The binder covered a surface of a hydroxyisourate hydrolase from Pseudomonadota made of several strands, their adjoining loops and the C-terminal tail. This face offered a mixture of small hydrophobic side chains, histidines and exposed backbone.

The target had this sequence: MPGISVHVVDVSRGLPARGMRVEVTRIEPDGTRRRVGGGEIGDGGLLDDGALGRGDGVIAGLYEVELAVGDWFRAQGVDVGQPAFQESIVYRFGHAVPAEHVHLPIKLSPWGVSVWRGH

The starting design was a helical minibinder of 71 residues: SQEEEIAILRSLDDQYPKILMKYEKGEPGTVEELKKLKKDLEKARKNIKFDGFDQFIYNYVVKILKEEENK

The predicted pose of the binder on its target:
Amino acid sequence: MPGISVHVVDVSRGLPARGMRVEVTRIEPDGTRRRVGGGEIGDGGLLDDGALGRGDGVIAGLYEVELAVGDWFRAQGVDVGQPAFQESIVYRFGHAVPAEHVHLPIKLSPWGVSVWRGH
Amino acid sequence: SQEEEIAILRSLDDQYPKILMKYEKGEPGTVEELKKLKKDLEKARKNIKFDGFDQFIYNYVVKILKEEENK
């Protein structure tokens, strides 16, 4: 099935990054940026964008996911400073086969991030 | 080995978003899929240490199933 899904968890507390703002863009070969989706992380830890999760607007190309990490941790009452060391996280990835789904699990803590491709 | 343990947990963790998206759409049979995932996570937990990511997934699956029992 096509689509892009994003799962964000604060592993320092075992909590979903509920309410974190997330944007997904496609980077055209000429450098033009096109927003393909986004929203907030929901209660289950998934980006709340059903159209993106089903593949609406997803073609082969280069993509970035951007996470508003600093704002989120500050709203959680965690003193991460201003700007935070991880004020935002941008992860660039390729999606070569539009018929395949790309799932991105993301482990966050105030000072570190781990991203990989799920299946 | 540590590599095998990581692969087991990642395989189970990868099932979660697929099942959750179907559950949120109201697809039939997803409660049974959540029950199976819960059992598989419990089996893995006996021999493999969870981090906060695995722990959140387990806790959320348990929460959903408890809410389903109370309907």

All structures and outcomes described here were computed, and none was tested in the laboratory. Each mutant was compared with the template, meaning the best design up to that point, and every change was made in the binder.

The first mutant had glutamine in place of Tyr60, which lay in helix 3 against the target's Asp43 and Gly44. The change was predicted to be severely damaging. No reliable binding arrangement emerged, perhaps because a flexible amide could not cover this loop as a flat ring did.

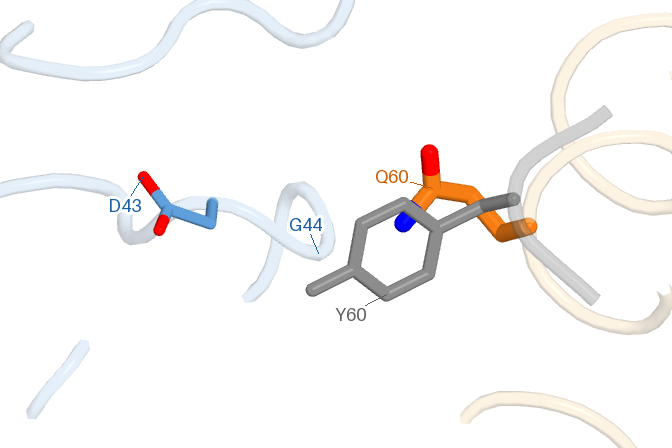
Glutamine in place of Tyr60 near Asp43 and Gly44, with the old side chain gray, the new one orange and target residues blue. The close-ups each come from a single predicted structure, whose polar contacts are dashed; a bond that most other predictions lack is treated as absent in the text.

Alanines in place of Arg10 and Phe53 were combined with phenylalanine in place of Tyr60. Arg10 had touched the target's Trp116, while Phe53 had nestled among its His7, Val9, Val11, Pro105, Lys107 and Trp116. Heavy damage was predicted, and the complex could not be modelled with confidence. Loss of the central Phe53 ring was a plausible cause, though the changes were not separated.

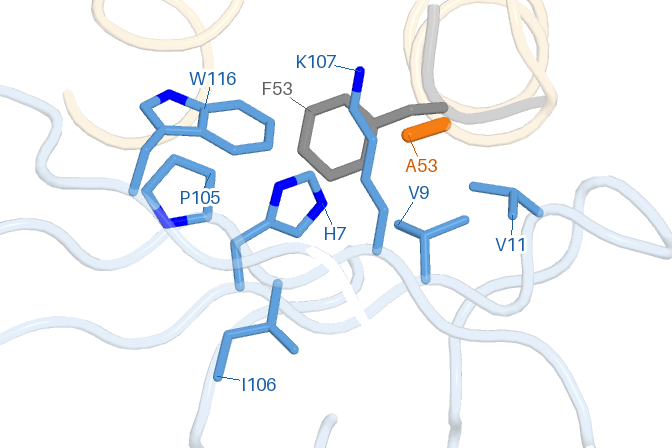
Alanine in place of Phe53, with target residues including His7, Val9, Pro105 and Trp116.

Leucine in place of Tyr60 set an aliphatic side chain where the ring had met the target's Asp43 and Gly44. It was predicted to be very damaging. The binder found no dependable position, suggesting that hydrophobicity alone was insufficient here.

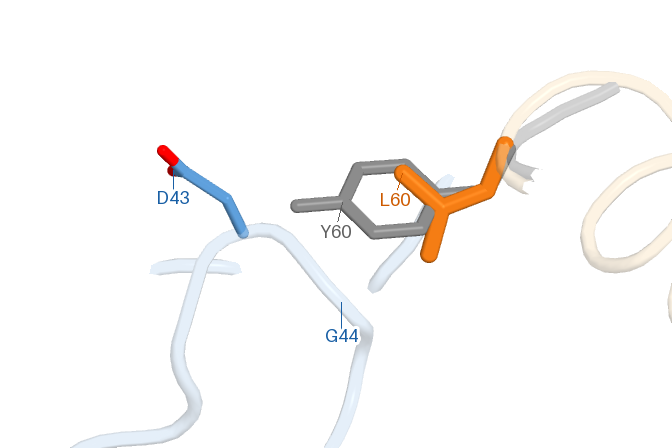
Leucine in place of Tyr60 near target Asp43 and Gly44, with the mutant overlaid on the earlier pose.

Lysine was put in place of Gly52, which only grazed the target's Val9, Val11 and Gly14 from helix 3. This was predicted to be advantageous, and the mutant became the template. The lysine lay against Val11 and Gly14, its methylene groups probably covering surface that glycine had left bare. Elsewhere, the binder's Met21 reached the target's Ser5.

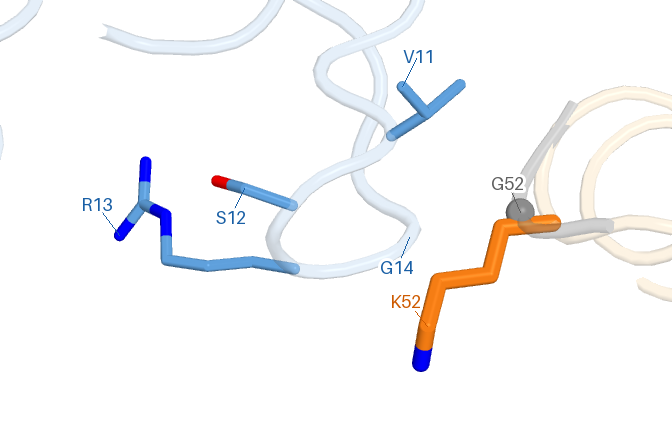
Lysine in place of Gly52 beside target residues Val11 to Gly14.

Threonine in place of Tyr60 kept a hydroxyl at the position facing the target's Asp43 and Gly44. The change was predicted to be severely damaging and left the docking uncertain. A short, branched side chain presumably lacked the ring's reach.

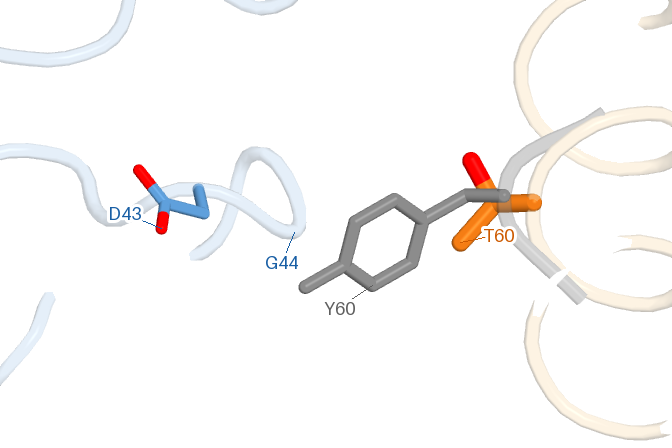
Threonine in place of Tyr60, with target Asp43 and Gly44.

The next mutant had valine in place of Lys52, the binder's contact with target Val11 and Gly14. It was predicted to be strongly damaging. Valine touched the same residues, but the binder's Phe53 lost Trp116 and its Met21 lost Ser5, while Arg10 and Phe56 gained contacts. Branching close to the backbone may have shifted how the helix sat.

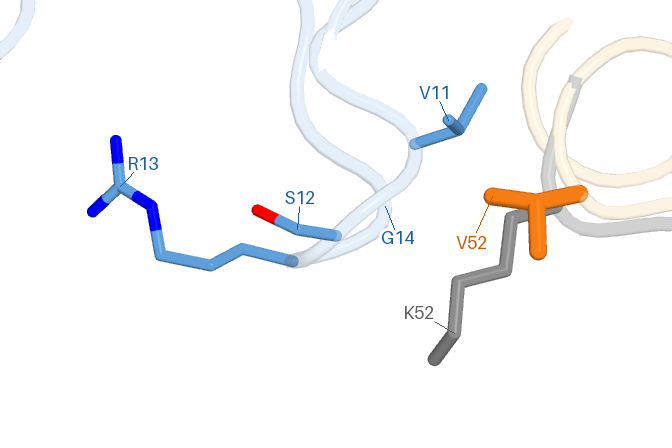
Valine in place of Lys52 beside target residues Val11 to Gly14.

Alanine in place of Tyr60 left only a methyl group toward the target's Asp43 and Gly44. Severe damage was predicted, with no credible complex. Together with the other substitutions, this suggested that the loop needed the tyrosine's broad face.

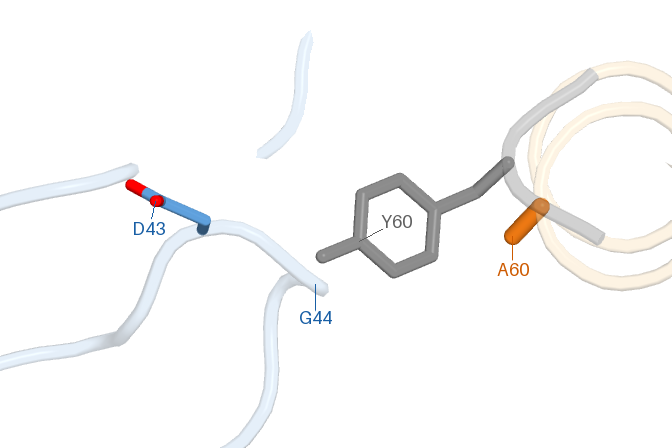
Alanine in place of Tyr60, with target Asp43 and Gly44.

One mutant combined alanine in place of Lys18, leucine in place of Lys52 and histidine in place of Tyr60. Lys18 had hydrogen-bonded to the backbone of the target's terminal His119, and the others had covered the Val11 and Asp43 loops, respectively. The set was predicted to be highly damaging. Leucine kept the lysine's contacts, but alanine made no lasting contact, histidine merely brushed its loop, and the binder's Phe53 lost Trp116. No single change could be blamed.

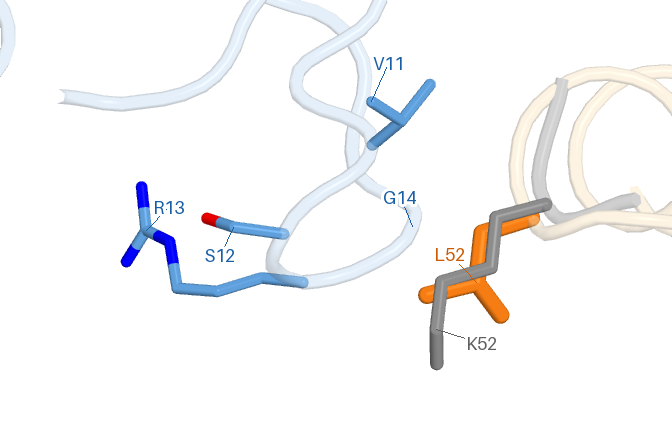
Leucine in place of Lys52 beside target residues Val11 to Gly14.

Serine in place of Asp14 came with glutamine in place of Met21 and phenylalanine in place of Ile57. On the target, Asp14 had touched Gly118 and His119 and hydrogen-bonded to the latter's backbone, Met21 had touched Ser5, and Ile57 had touched His7. Together the changes were predicted to be very damaging. Serine kept His119 but lost Gly118, glutamine scarcely met the target, and phenylalanine had no stable partner. The binder's Lys18 also lost its hydrogen bond, so the harm may have had several sources.

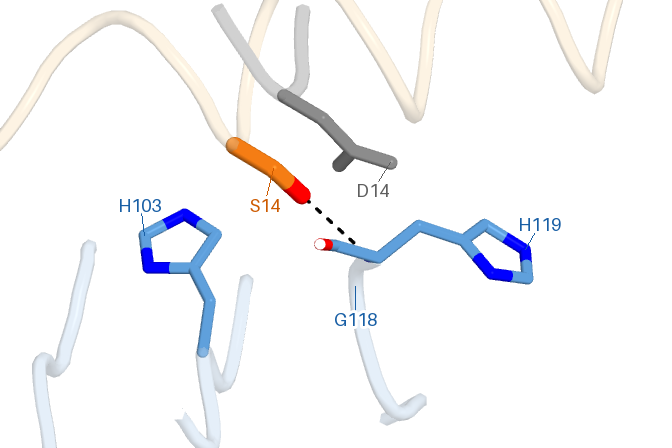
Serine in place of Asp14, with target His103, Gly118 and His119.

Glutamate in place of Asp14 lengthened the helix 1 side chain that held the target's Gly118 and His119. This was predicted to be damaging. Only the Gly118 contact remained. Since the charge was unchanged, the extra methylene probably carried the carboxylate out of hydrogen-bonding position.

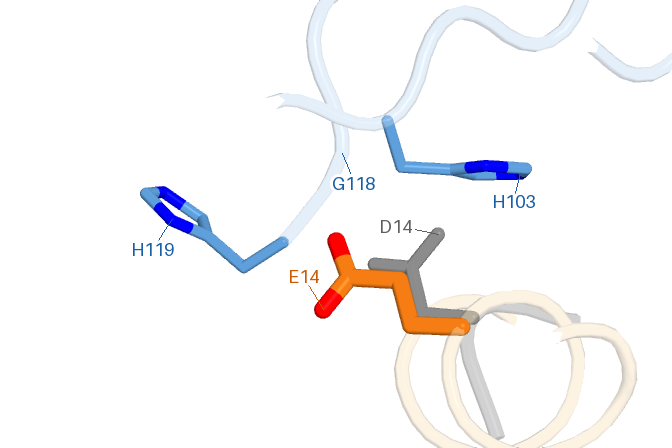
Glutamate in place of Asp14, with target His103, Gly118 and His119.

Glutamine was put in place of Phe53, whose ring sat among the target's His7, Val9, Pro105, Lys107 and Trp116. The prediction was of severe damage, and no trustworthy pose was found. A polar amide was probably a poor filling for this largely nonpolar site.

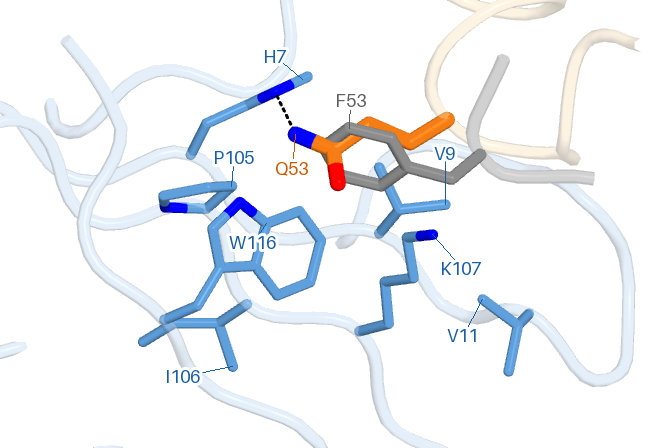
Glutamine in place of Phe53, with target residues including His7, Val9, Pro105 and Trp116.

Tyrosine in place of Pro17 altered a helix 1 position that touched the target's Leu46 and His103. It was predicted to be advantageous and was carried into the template. The tyrosine kept both partners, added His101 and His119, and hydrogen-bonded to the His119 backbone. The binder's Asp13 gained hydrogen bonds to His7 and His103, and its Arg10 met Trp116, although its Met21 left Ser5. The ring's reach probably helped, and removing proline may also have relaxed the helix.

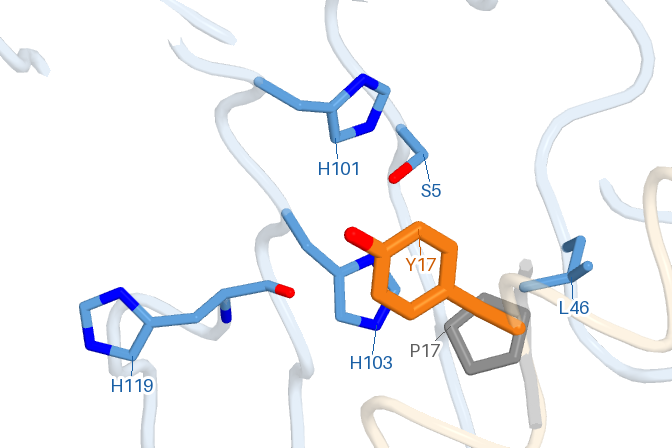
Tyrosine in place of Pro17, with target Ser5, Leu46, His101, His103 and His119.

Glutamate was then put in place of Ile57, which rested on the target's His7. The change was predicted to be tolerated, with no clear gain, and the template stayed as it was. Glutamate hydrogen-bonded to His7 while the binder's Asp13 ceased to, so one bond apparently replaced another.

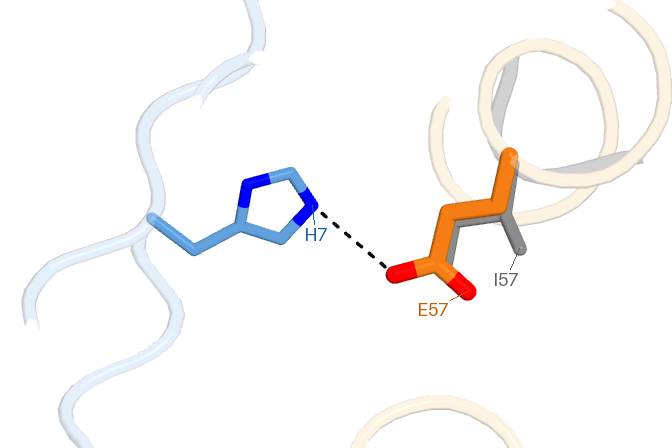
Glutamate in place of Ile57, with target His7.

Another mutant had glutamate in place of Asp13, phenylalanine in place of Tyr17 and lysine in place of Phe53. Asp13 had engaged the target's His7, His103 and Pro105, Tyr17 its Leu46 and nearby histidines, and Phe53 the site around Val9 and Pro105. The combination was predicted to be severely damaging, with no convincing docking. A charge in the Phe53 site was a likely culprit, given the glutamine result, but the other changes could have contributed.

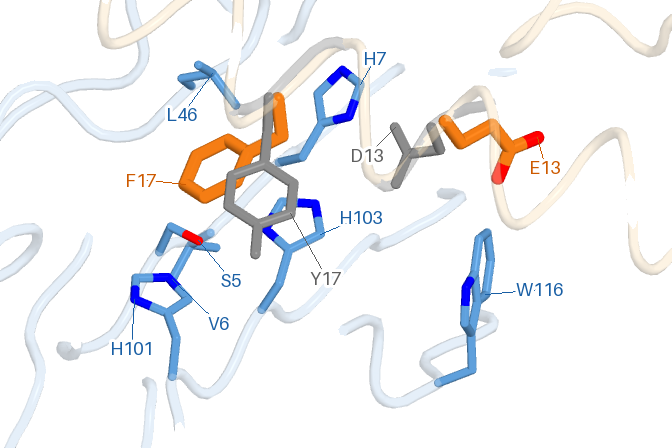
Phenylalanine in place of Tyr17 and glutamate in place of Asp13, overlaid on the earlier pose, with target residues including His7, Leu46 and His103.

Isoleucine in place of Phe56 exchanged a helix 3 ring that lay on the target's Val9, Pro16 and Gly44. It was predicted to be damaging. Isoleucine kept Val9 and Pro16 and added the target's Gly14 and Leu15, but missed Gly44, as did the binder's Leu20. The ring perhaps bridged the two loops better.

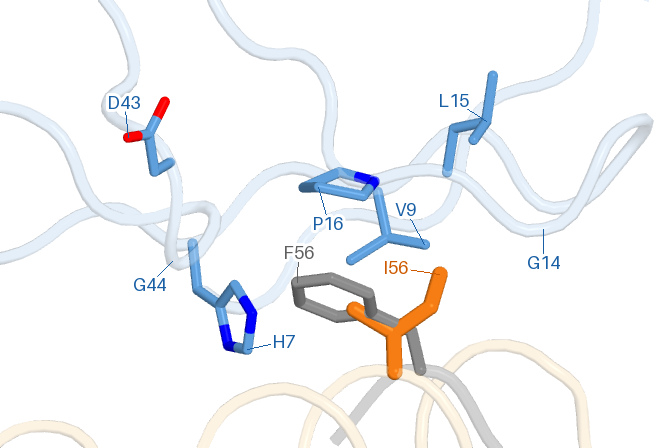
Isoleucine in place of Phe56, with target residues including Val9, Pro16 and Gly44.

Leucine was put in place of Asp51, a loop residue that formed a salt bridge with the target's Lys107. This was predicted to be highly damaging. Leucine made no persistent contact, and the binder's Asp13 and Asp54 paired with Lys107 instead. Asp13 lost its bonds to the histidines and Tyr17 its bond to His119, suggesting that the original bridge had kept the binder in register.

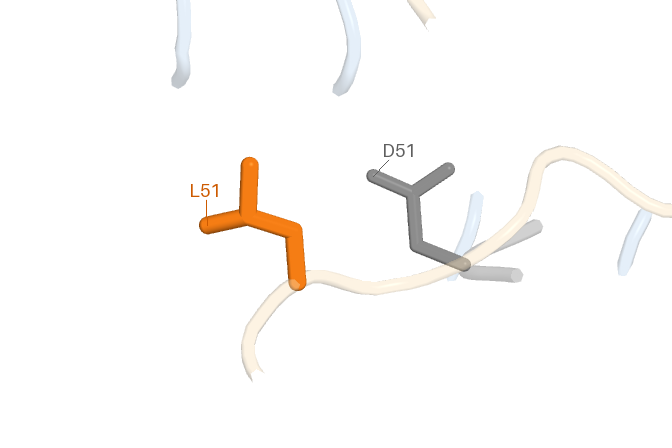
Leucine in place of Asp51, with the old binder overlaid on the new pose and no target residue near enough to draw.

Arginine in place of Lys18 kept a positive charge where lysine had hydrogen-bonded to the backbone of target His119. Predicted to be tolerated, it brought no evident benefit and was not adopted. Arginine made the same bond, so either donor seemed adequate.

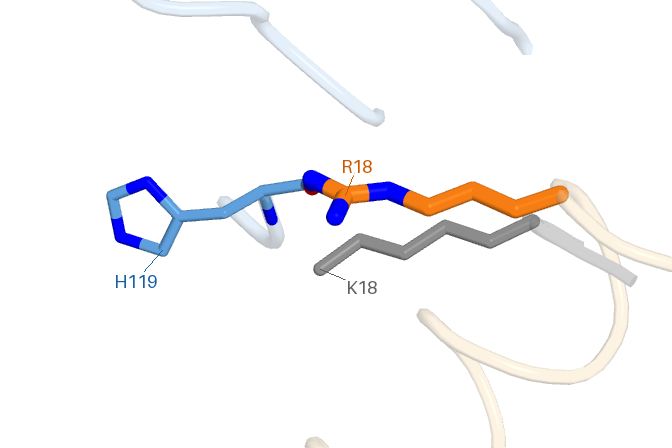
Arginine in place of Lys18, with target His119.

Glycine in place of Asp14 removed the side chain that met the target's Gly118 and His119. The change was predicted to be damaging. Glycine hardly reached His119, and the binder's Tyr17 and Lys18 each lost a contact with it, while Arg10 moved from Trp116 to the tail's backbone. Aspartate had probably steadied the tail for its neighbors.

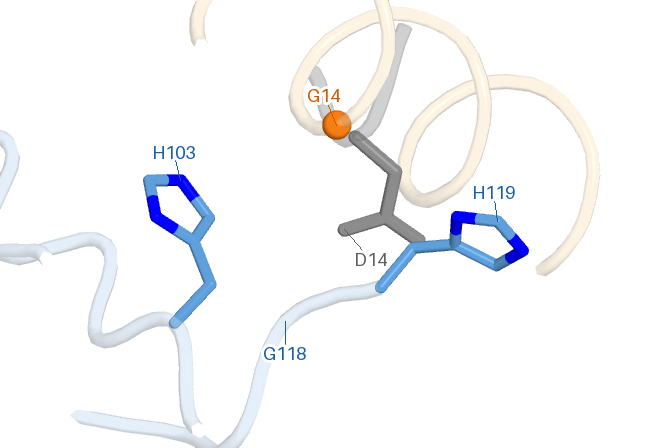
Glycine in place of Asp14, with target His103, Gly118 and His119.

Serine in place of Asp13 was combined with arginine in place of Lys18 and glutamate in place of Ile57. On the target, Asp13 had hydrogen-bonded to His7 and His103 and touched Pro105, Lys18 had bonded to His119, and Ile57 had rested on His7. The set was predicted to be advantageous, and all three changes were kept. Arginine bonded to the His119 backbone and glutamate to His7, while serine made no regular contact. Arginine and glutamate had each been neutral alone, so removing Asp13 may have eased competition between carboxylates for His7, although serine was never tried by itself.

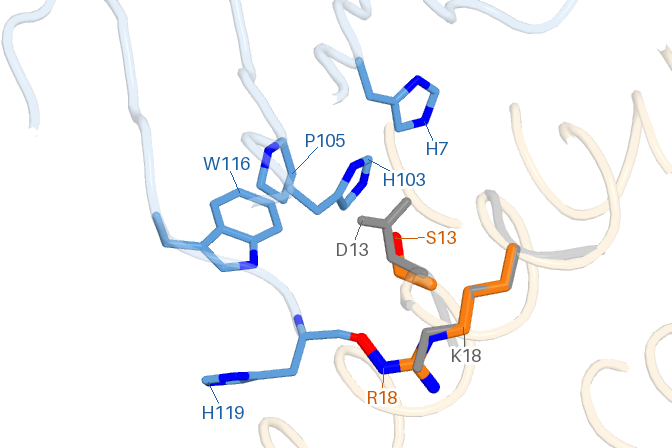
Serine in place of Asp13 and arginine in place of Lys18, with target His7, His103, Pro105, Trp116 and His119.

This mutant was the best design overall, predicted to be far better than the start and modelled with a confident interface. It carried Ser13, Tyr17, Arg18, Lys52 and Glu57, with Lys52 now also hydrogen-bonded to the backbone of target Ser12.

Its sequence was: SQEEEIAILRSLSDQYYRILMKYEKGEPGTVEELKKLKKDLEKARKNIKFDKFDQFEYNYVVKILKEEENK

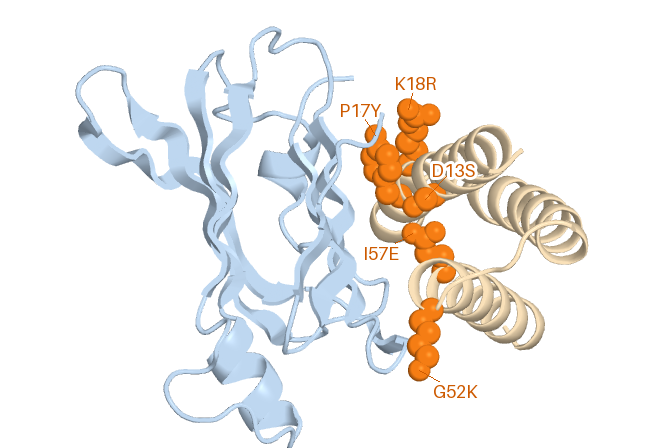
The final complex, with the target pale blue, the binder pale orange and side chains differing from the start as orange spheres.

The predictions favored a binder that laid aromatic rings across this target: Phe53 among the target's His7, Val9, Pro105 and Trp116, Phe56 between its Pro16 and Gly44, Tyr60 over its Asp43 and Gly44, and Tyr17 across its Leu46 and histidines. Around these, they favored a short carboxylate at binder position 14 and a basic donor at 18 for the target's tail, aspartate at 51 for its Lys107, and a long, unbranched lysine at 52 along its Val11 loop. Glutamate at 57 suited target His7 best in the design with serine at 13. They disfavored nonaromatic residues at 53, 56 and 60, valine at 52, lengthening or removing the side chain at 14, and giving up the salt bridge at 51.